The most distinctive feature of this site is a lysine at the edge of an otherwise mostly uncharged loop: a positive charge that a binder can answer with acids. The loop belongs to a hydrolase from the bacterium Edaphobacter acidisoli, and the binder is a nanobody. Structures here are modelled, and every effect on binding comes from a computed judgement of the interface, not from an experiment. Whether any of these designs really binds is unknown.

Target sequence: MTRPIDLRRTAHLCIDLQNGFVEKGAPVEVPAARDIIPTVNAISTAIRKSEAINIFVQFTLGSPDVQSWSNWFARMPESQRPQQERFLERGSHYHQLWPDLAVMPADLKVEKSRFSAFIPGASDLNELLKRRGLNTLIITGTLTNVCCESTARDAMQMNYRVIFIEDATAARTPAEHNAAIANMRSTFGEVLTAKHLIANLHAS
Starting nanobody sequence: QVQLVESGGGLVQVGGSLRLSCVVSGSISSDDTYGWYRQAPGKRREMVADINYKGETDYAGSVKGRFTISRDNAKKTSYLQMNNVKPEDTGVYYCRLISDFIYWGQGTQVTVSS

Backbone model:
Amino acid sequence: MTRPIDLRRTAHLCIDLQNGFVEKGAPVEVPAARDIIPTVNAISTAIRKSEAINIFVQFTLGSPDVQSWSNWFARMPESQRPQQERFLERGSHYHQLWPDLAVMPADLKVEKSRFSAFIPGASDLNELLKRRGLNTLIITGTLTNVCCESTARDAMQMNYRVIFIEDATAARTPAEHNAAIANMRSTFGEVLTAKHLIANLHAS
Amino acid sequence: QVQLVESGGGLVQVGGSLRLSCVVSGSISSDDTYGWYRQAPGKRREMVADINYKGETDYAGSVKGRFTISRDNAKKTSYLQMNNVKPEDTGVYYCRLISDFIYWGQGTQVTVSS
Repeated sequence: MTRPIDLRRTAHLCIDLQNGFVEKGAPVEVPAARDIIPTVNAISTAIRKSEAINIFVQFTLGSPDVQSWSNWFARMPESQRPQQERFLERGSHYHQLWPDLAVMPADLKVEKSRFSAFIPGASDLNELLKRRGLNTLIITGTLTNVCCESTARDAMQMNYRVIFIEDATAARTPAEHNAAIANMRSTFGEVLTAKHLIANLHAS
Repeated sequence: QVQLVESGGGLVQVGGSLRLSCVVSGSISSDDTYGWYRQAPGKRREMVADINYKGETDYAGSVKGRFTISRDNAKKTSYLQMNNVKPEDTGVYYCRLISDFIYWGQGTQVTVSS
């Protein structure tokens, strides 16, 4: 069905599973994010036992982004804008990875300052992937329809093989999640469940 | 434009009851999640209750058994029924809506008097 995954060339990108997206009451809370944590941990654990690597991606915004991404911030209600400009600063509570996310010393971390990790100047991710000879990306995290989809669609067009995990991604509503999965399945990547992915990892 | 307006706050005696309402104007879907949060003077805003589109509820431990959240989708309204109120329930109560974006109301004051 799906051609074999070349694990020596594969990275798992766990996108934005930070307190600001997962914690109840957080500024950009995704309620379903809490539900996917065990599934993401199952994936990252299986990846750690293989030749593939885990990369945890953190959305990171600071003062330079207020100016360089002003059109995004201008769409926000003025009353919310001061918080939205700062809550994902490096070192803030909401920037930290969720405590129940299984992150181990051998895993890698990268930051990004846009929805897609491939926007020029937004992240070191592409340079890291190229230096390590990685050409296949497994996508989990939040939001299915924003950071996950944007990153996956850019990666596909940059000729990465994209494997998008439908039950290890979460959006703010089911409608937005399902729409993003439909886009991914039709055009931009291979859509798997965590169970199918893990079975393919063992078939090495 | 989505706006949230809370009402029903005021003074209530210890052991009494109060019902808060949050009316949403603008276009929303029934897939949304309503929440109520509160903030006492000098303290951080804390979750009180939420209810998702399936009617599943969650409550802070300090209010479980005393407060009930509900929603009326036809009226685009969320309710917080507060029973057996305590002095520590005093604060500003905010309505929150999780939809395509996260929206907050301006808050309504609840004061529990001894």

Residues are numbered sequentially along each chain. The target's lysine is K24, followed by G25, A26, P27, V28 and E29. Nearby lie P31, R75, P77 and Q80, and a second stretch running from R172 through T173, P174 and A175 to E176.

In the starting model, the binder's D50 and D58, both in CDR2, form salt bridges with the target's K24. From CDR3, the binder's R96 pairs with the target's E29, hydrogen-bonds to the backbone of A26 and lies against G25. Beside it, the binder's I98 and I102 cover E29 and R172, with I98 also reaching P31 and I102 reaching V28. The binder's D31, in CDR1, sits against T173, while Y53 rests on P174 and F101 on P77.

The first candidate carries D31S + D100S, and it is predicted to bind more tightly than the starting design. In CDR1, the binder's residue 31 shifts its contact from the target's T173 to P174. In CDR3, residue 100 keeps its backbone hydrogen bond to R172, and the new serine adds a hydrogen bond to E176. A plausible reason is that removing an acid near the target's acidic E176 relieves repulsion, though the pair cannot be divided. Both serines enter the working design.

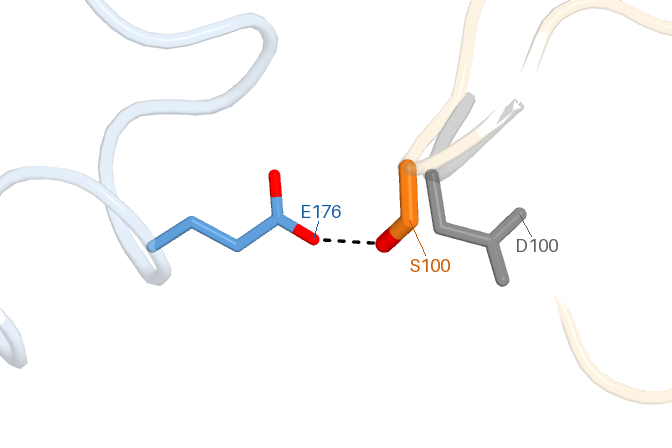
Close-up of D100S near the target's E176, with the old side chain in gray, the new one in orange and the target's residue in blue. Throughout, dashed lines are the polar contacts of just the one model drawn; the text goes by what most predictions agree on, which may be fewer bonds.

S31D + S100G comes next, restoring the original aspartate in CDR1 and removing the side chain at 100. This candidate is predicted to bind more weakly than the working design. The binder's D31 touches T173 and P174 and hydrogen-bonds to the backbone of A175, yet G100 keeps only its backbone bond to R172. Glycine has no side chain with which to replace serine's bond to E176, which may outweigh the CDR1 gains. The working design keeps both serines.

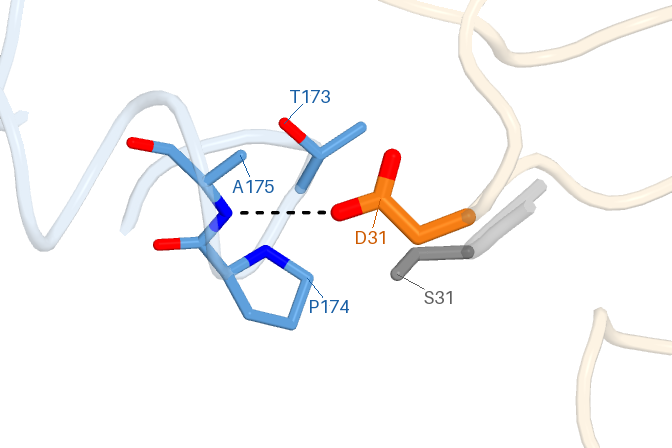
Close-up of S31D beside the target's T173, P174 and A175.

In CDR3, R96K + I102V trims two side chains that face the target's loop. The candidate is predicted to bind more weakly. The binder's K96 retains the salt bridge with E29 but loses its contact with G25 and its hydrogen bond to the backbone of A26. V102 gives up E29 while gaining P27 and a backbone bond to Q80. Charge alone apparently does not replace everything arginine provides, but the share owed to valine is unknown. Neither substitution is kept.

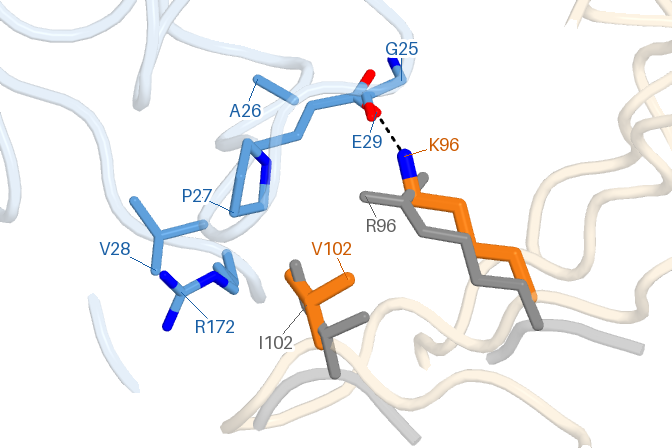
Close-up of R96K and I102V against the target's G25, A26, P27, V28, E29 and R172.

S31E + D32N then rearranges charge within CDR1, adding an acid at one position and neutralizing its neighbor. Here the model predicts tighter binding than the working design. The binder's E31 rests against P174, just as S31 did, while N32 loses only the slight contact D32 had with T173. These contacts do not explain the improvement, and the two changes were not tested apart. E31 and N32 join S100 in the working design.

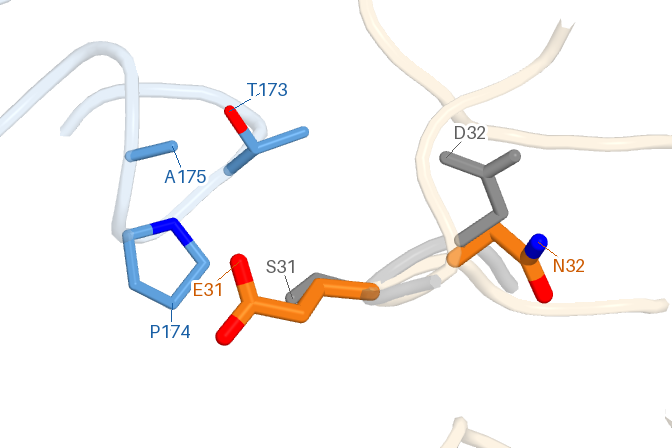
Close-up of S31E and D32N near the target's T173, P174 and A175.

With S29D + S99W, an acid enters CDR1 and a large aromatic enters CDR3. The candidate is predicted to bind about as tightly as the working design. The binder's D29 loses a marginal contact with T173, whereas W99 settles more firmly against that same residue but no longer grazes R172. The small losses and the gain may roughly cancel. With no clear advantage, both serines stay.

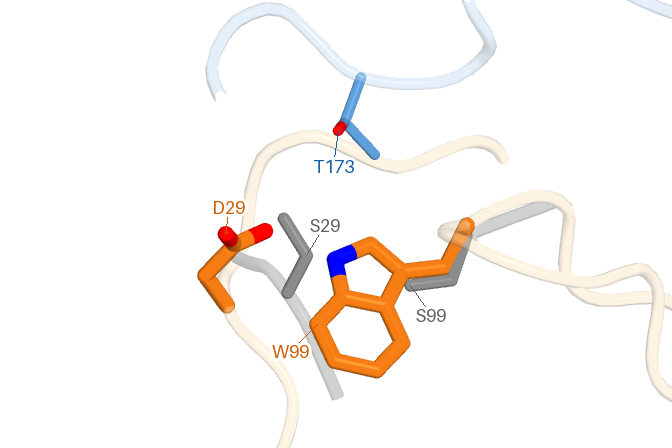
Close-up of S29D and S99W around the target's T173.

E31D + F101E shortens the CDR1 acid and replaces a CDR3 aromatic with a charged residue. Weaker binding than the working design is predicted. The binder's D31 again reaches T173 and P174 and hydrogen-bonds to the backbone of A175, so its contacts look richer, not poorer. E101 keeps only a faint touch on R75 and loses the one on R172. The contacts do not settle why the pair falls behind, and E31 and F101 remain.

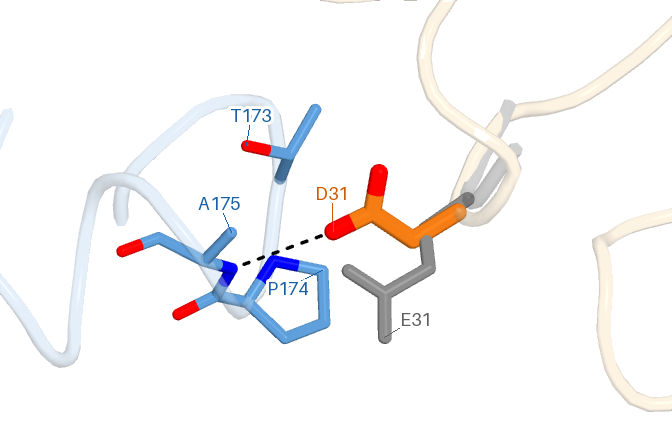
Close-up of E31D beside the target's T173, P174 and A175.

The next candidate, I98K + S100E, puts two charged side chains into CDR3, and it is predicted to bind far more weakly. In the working design, the binder's I98 covers E29, P31 and R172, while S100 bonds to R172 through its backbone and to E176. The variant's placement is too uncertain for its new contacts to be read. One likely problem is E100, whose negative charge would sit near the target's E176. I98 and S100 are retained.

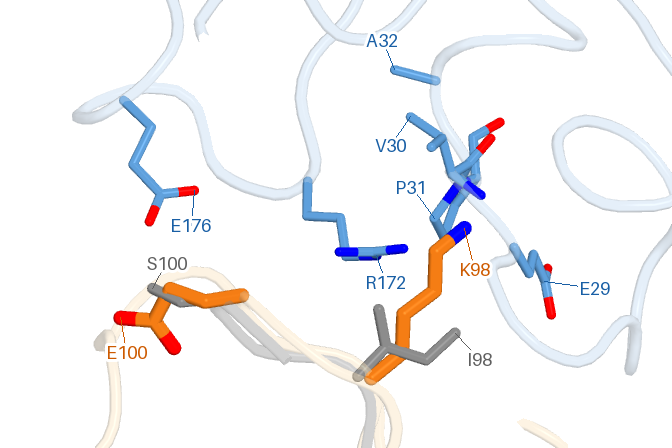
I98K and S100E laid onto the earlier design's pose, near the target's E29, V30, P31, A32, R172 and E176.

Y53A + I98V makes two side chains smaller, one in CDR2 and one in CDR3. It is predicted to bind more weakly than the working design. The binder's A53 loses the light contact Y53 had with P174, and V98 still meets P31 but lets go of E29 and R172. Less nonpolar surface covering the target is a reasonable explanation for the pair, without assigning the loss to either change. Y53 and I98 stay in place.

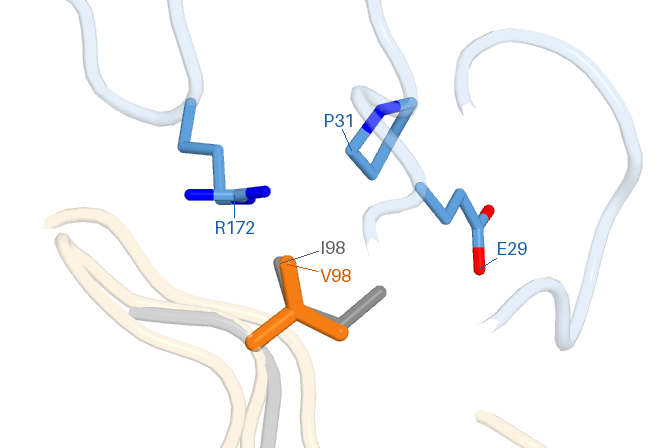
Close-up of I98V against the target's E29, P31 and R172.

Y53T + D58E works entirely in CDR2, swapping an aromatic for a small polar residue and lengthening an acid. This candidate, too, is predicted to bind more weakly. The binder's E58 keeps the salt bridge with K24 and even lies against that lysine, while T53 loses the slight touch on P174. The lost aromatic surface may contribute, but the contacts at 58 give no reason for a decline. The working design is unchanged.

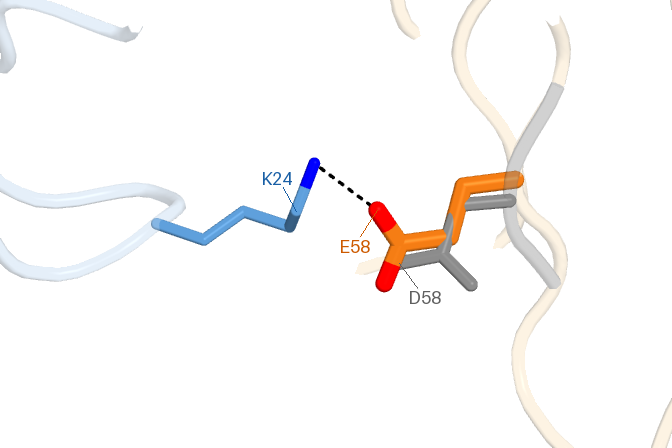
Close-up of D58E beside the target's K24.

S29L + I102H adds a greasy side chain in CDR1 and a polar ring in CDR3. Binding is predicted to be far weaker. The binder's L29 gains T173 and E176, and H102 gains hydrogen bonds to the backbone of E29 and, through its own backbone, to Q80. Elsewhere, R96 loses G25, S100 loses its bond to E176, and the binder's D50 comes close to the target's E29. That meeting of like charges may be costly. S29 and I102 are kept.

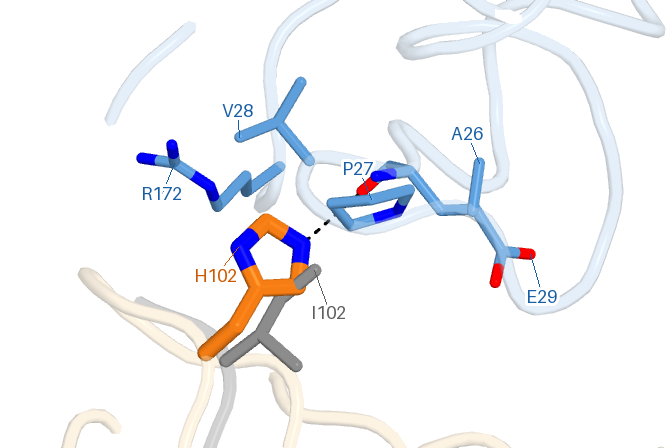
Close-up of I102H near the target's A26, P27, V28, E29 and R172.

R96N + I98T replaces a charged residue and a nonpolar one in CDR3 with smaller polar residues. The prediction is far weaker binding. The binder's N96 has no steady contact left, so the salt bridge with E29, the bond to A26 and the contact with G25 all vanish. T98 holds P31 and R172 but not E29. New contacts from F101 and Y103 to P77, and a backbone bond from W104 to Q80, evidently do not compensate. Neutral asparagine cannot replace arginine's charge, a likely part of the loss. R96 and I98 remain.

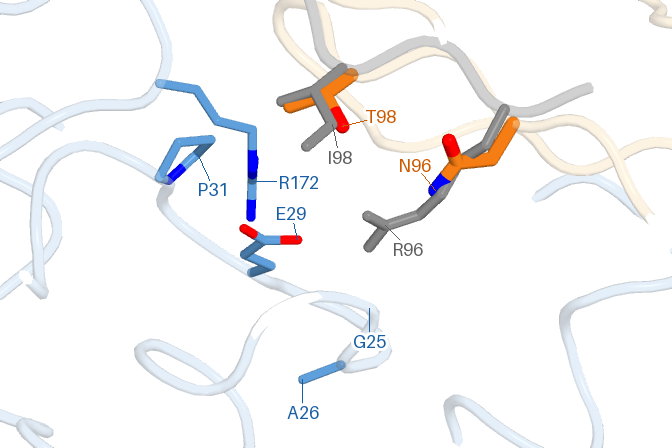
Close-up of R96N and I98T around the target's G25, A26, E29, P31 and R172.

E31D + S100G shortens the CDR1 acid and removes the CDR3 serine's side chain. This candidate is predicted to bind more weakly than the working design. The binder's D31 gains T173 and the hydrogen bond to the backbone of A175 while keeping P174. G100 keeps the backbone bond to R172 but loses the bond to E176, a plausible cost since glycine has no side chain to supply it. E31 and S100 are carried on.

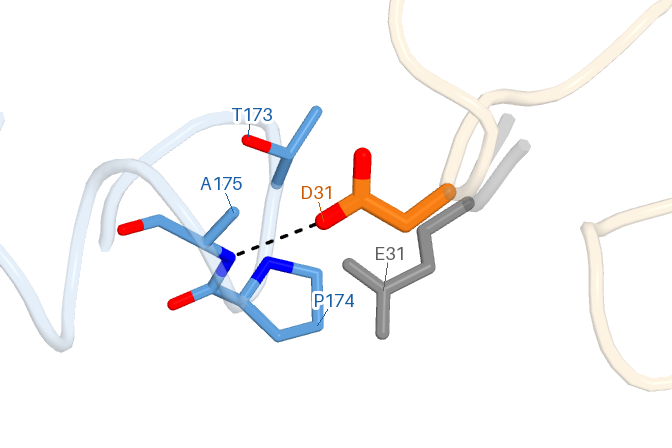
Close-up of E31D near the target's T173, P174 and A175.

Y53F + F101Y exchanges one aromatic for another in both CDR2 and CDR3. The candidate is predicted to bind about as tightly as the working design. The binder's F53 still grazes P174, and Y101 still grazes R75, though it loses its light touch on R172. Aromatic character is preserved at both positions, which may be why so little changes. The original Y53 and F101 are kept.

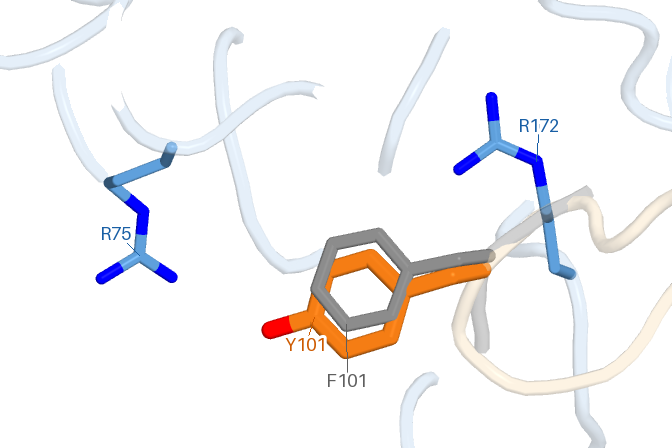
Close-up of F101Y beside the target's R75 and R172.

S99E + S100L turns two neighboring CDR3 serines into an acid and a nonpolar residue. It is predicted to bind far more weakly. The binder's E99 touches R172 and T173 as lightly as S99 did. L100 keeps its backbone bond to R172 but lies against E176 instead of hydrogen-bonding to it, and D50 gains contact with K24. Leucine's nonpolar side chain cannot restore that lost bond, a possible contributor. Both serines stay.

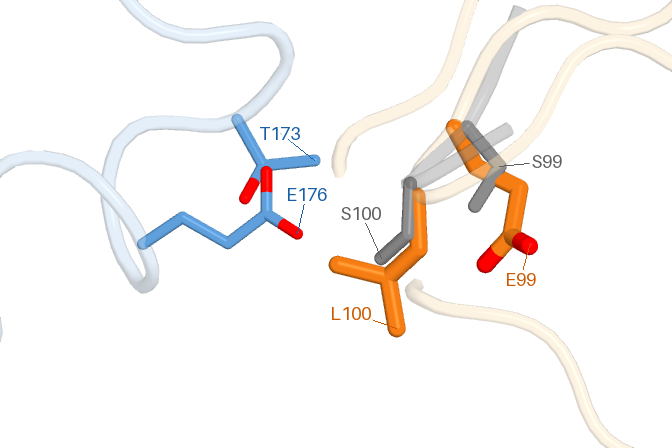
Close-up of S99E and S100L near the target's T173 and E176.

I98P + F101H changes two nonpolar CDR3 residues, one to a rigid proline and the other to a more polar ring. Far weaker binding is predicted. The working design has I98 against E29, P31 and R172, with F101 only skimming R75 and R172. The candidate's modelled placement is too doubtful to show what replaces those contacts. Proline's restricted backbone may disturb the loop, but that remains an inference. Neither change is adopted.

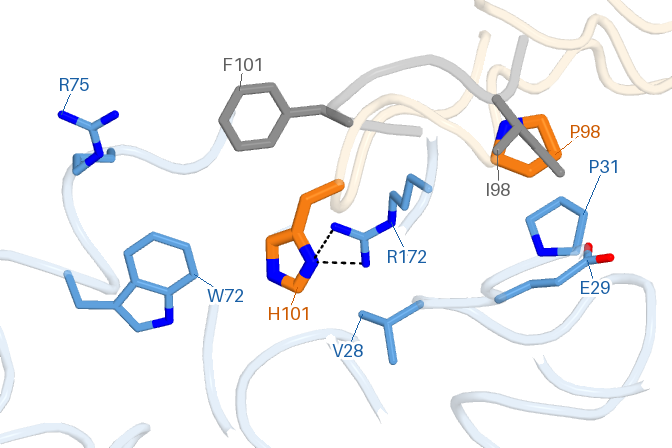
Close-up of I98P and F101H around the target's V28, E29, P31, W72, R75 and R172.

D58W + F101E removes an acid from CDR2 and introduces one in CDR3. The model predicts far weaker binding than the working design. The binder's D58 normally forms a salt bridge with K24, which an uncharged tryptophan cannot do. No reliable placement emerges for either new side chain, so the lost charge pairing is only a likely contributor. D58 and F101 remain.

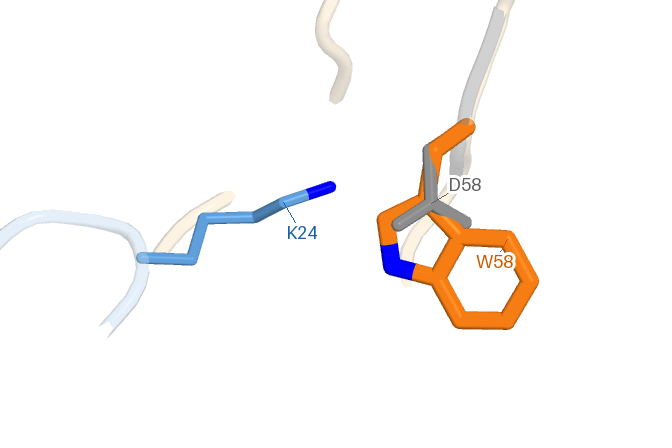
D58W laid onto the earlier design's pose, beside the target's K24.

D50Q + I98H neutralizes the other CDR2 acid and puts a polar ring in place of a CDR3 isoleucine. The candidate is predicted to bind far more weakly. The binder's D50 pairs with K24, and I98 covers E29, P31 and R172; the variant's uncertain pose does not reveal what survives. Glutamine has no charge with which to keep the salt bridge, a plausible part of the loss. Both original residues stay.

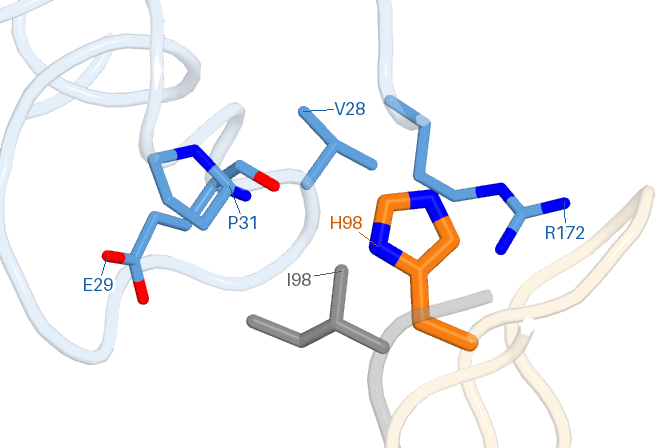
Close-up of I98H near the target's V28, E29, P31 and R172.

The overall best is therefore the working design with D31E, D32N and D100S relative to the start. It is predicted to bind far more tightly than the starting nanobody, with moderate confidence in its modelled interface.

Final nanobody sequence: QVQLVESGGGLVQVGGSLRLSCVVSGSISSENTYGWYRQAPGKRREMVADINYKGETDYAGSVKGRFTISRDNAKKTSYLQMNNVKPEDTGVYYCRLISSFIYWGQGTQVTVSS

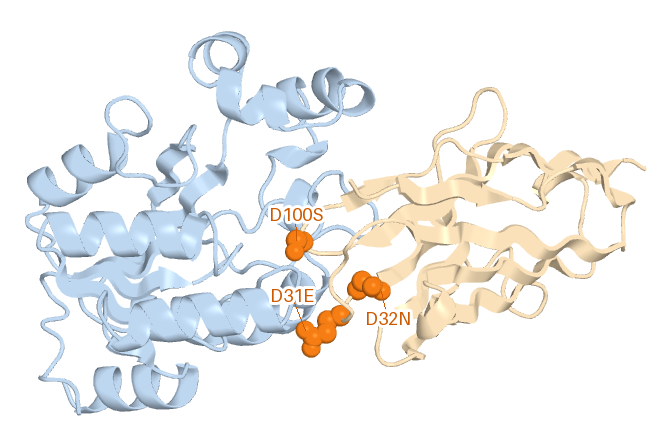
The whole final complex, with the target in pale blue, the binder in pale orange and the side chains that differ from the start as orange spheres.

For this target, the predictions favor acids at binder positions 50 and 58, facing K24. Aspartate is the best choice seen at both, though each alternative came paired with another change. At 96 they favor arginine, which meets E29, A26 and G25 together; lysine keeps only the charge pairing, and asparagine keeps none of these contacts. At 98 and 102, isoleucine suits the nonpolar cover over the loop. Smaller, polar or charged replacements at 98, and valine or histidine at 102, appear only in weaker pairs.

At 100, serine is favored for its bond to E176; glycine, glutamate and leucine all belong to weaker candidates. Glutamate at 31 beside asparagine at 32 is favored as a pair, for reasons the contacts leave open. Positions 53 and 101 seem to accept an exchange between tyrosine and phenylalanine, while non-aromatic residues at 53, and glutamate or histidine at 101, come only with losses. The main things to avoid are losing the charges that answer K24 and E29, and breaking the isoleucine cover between them.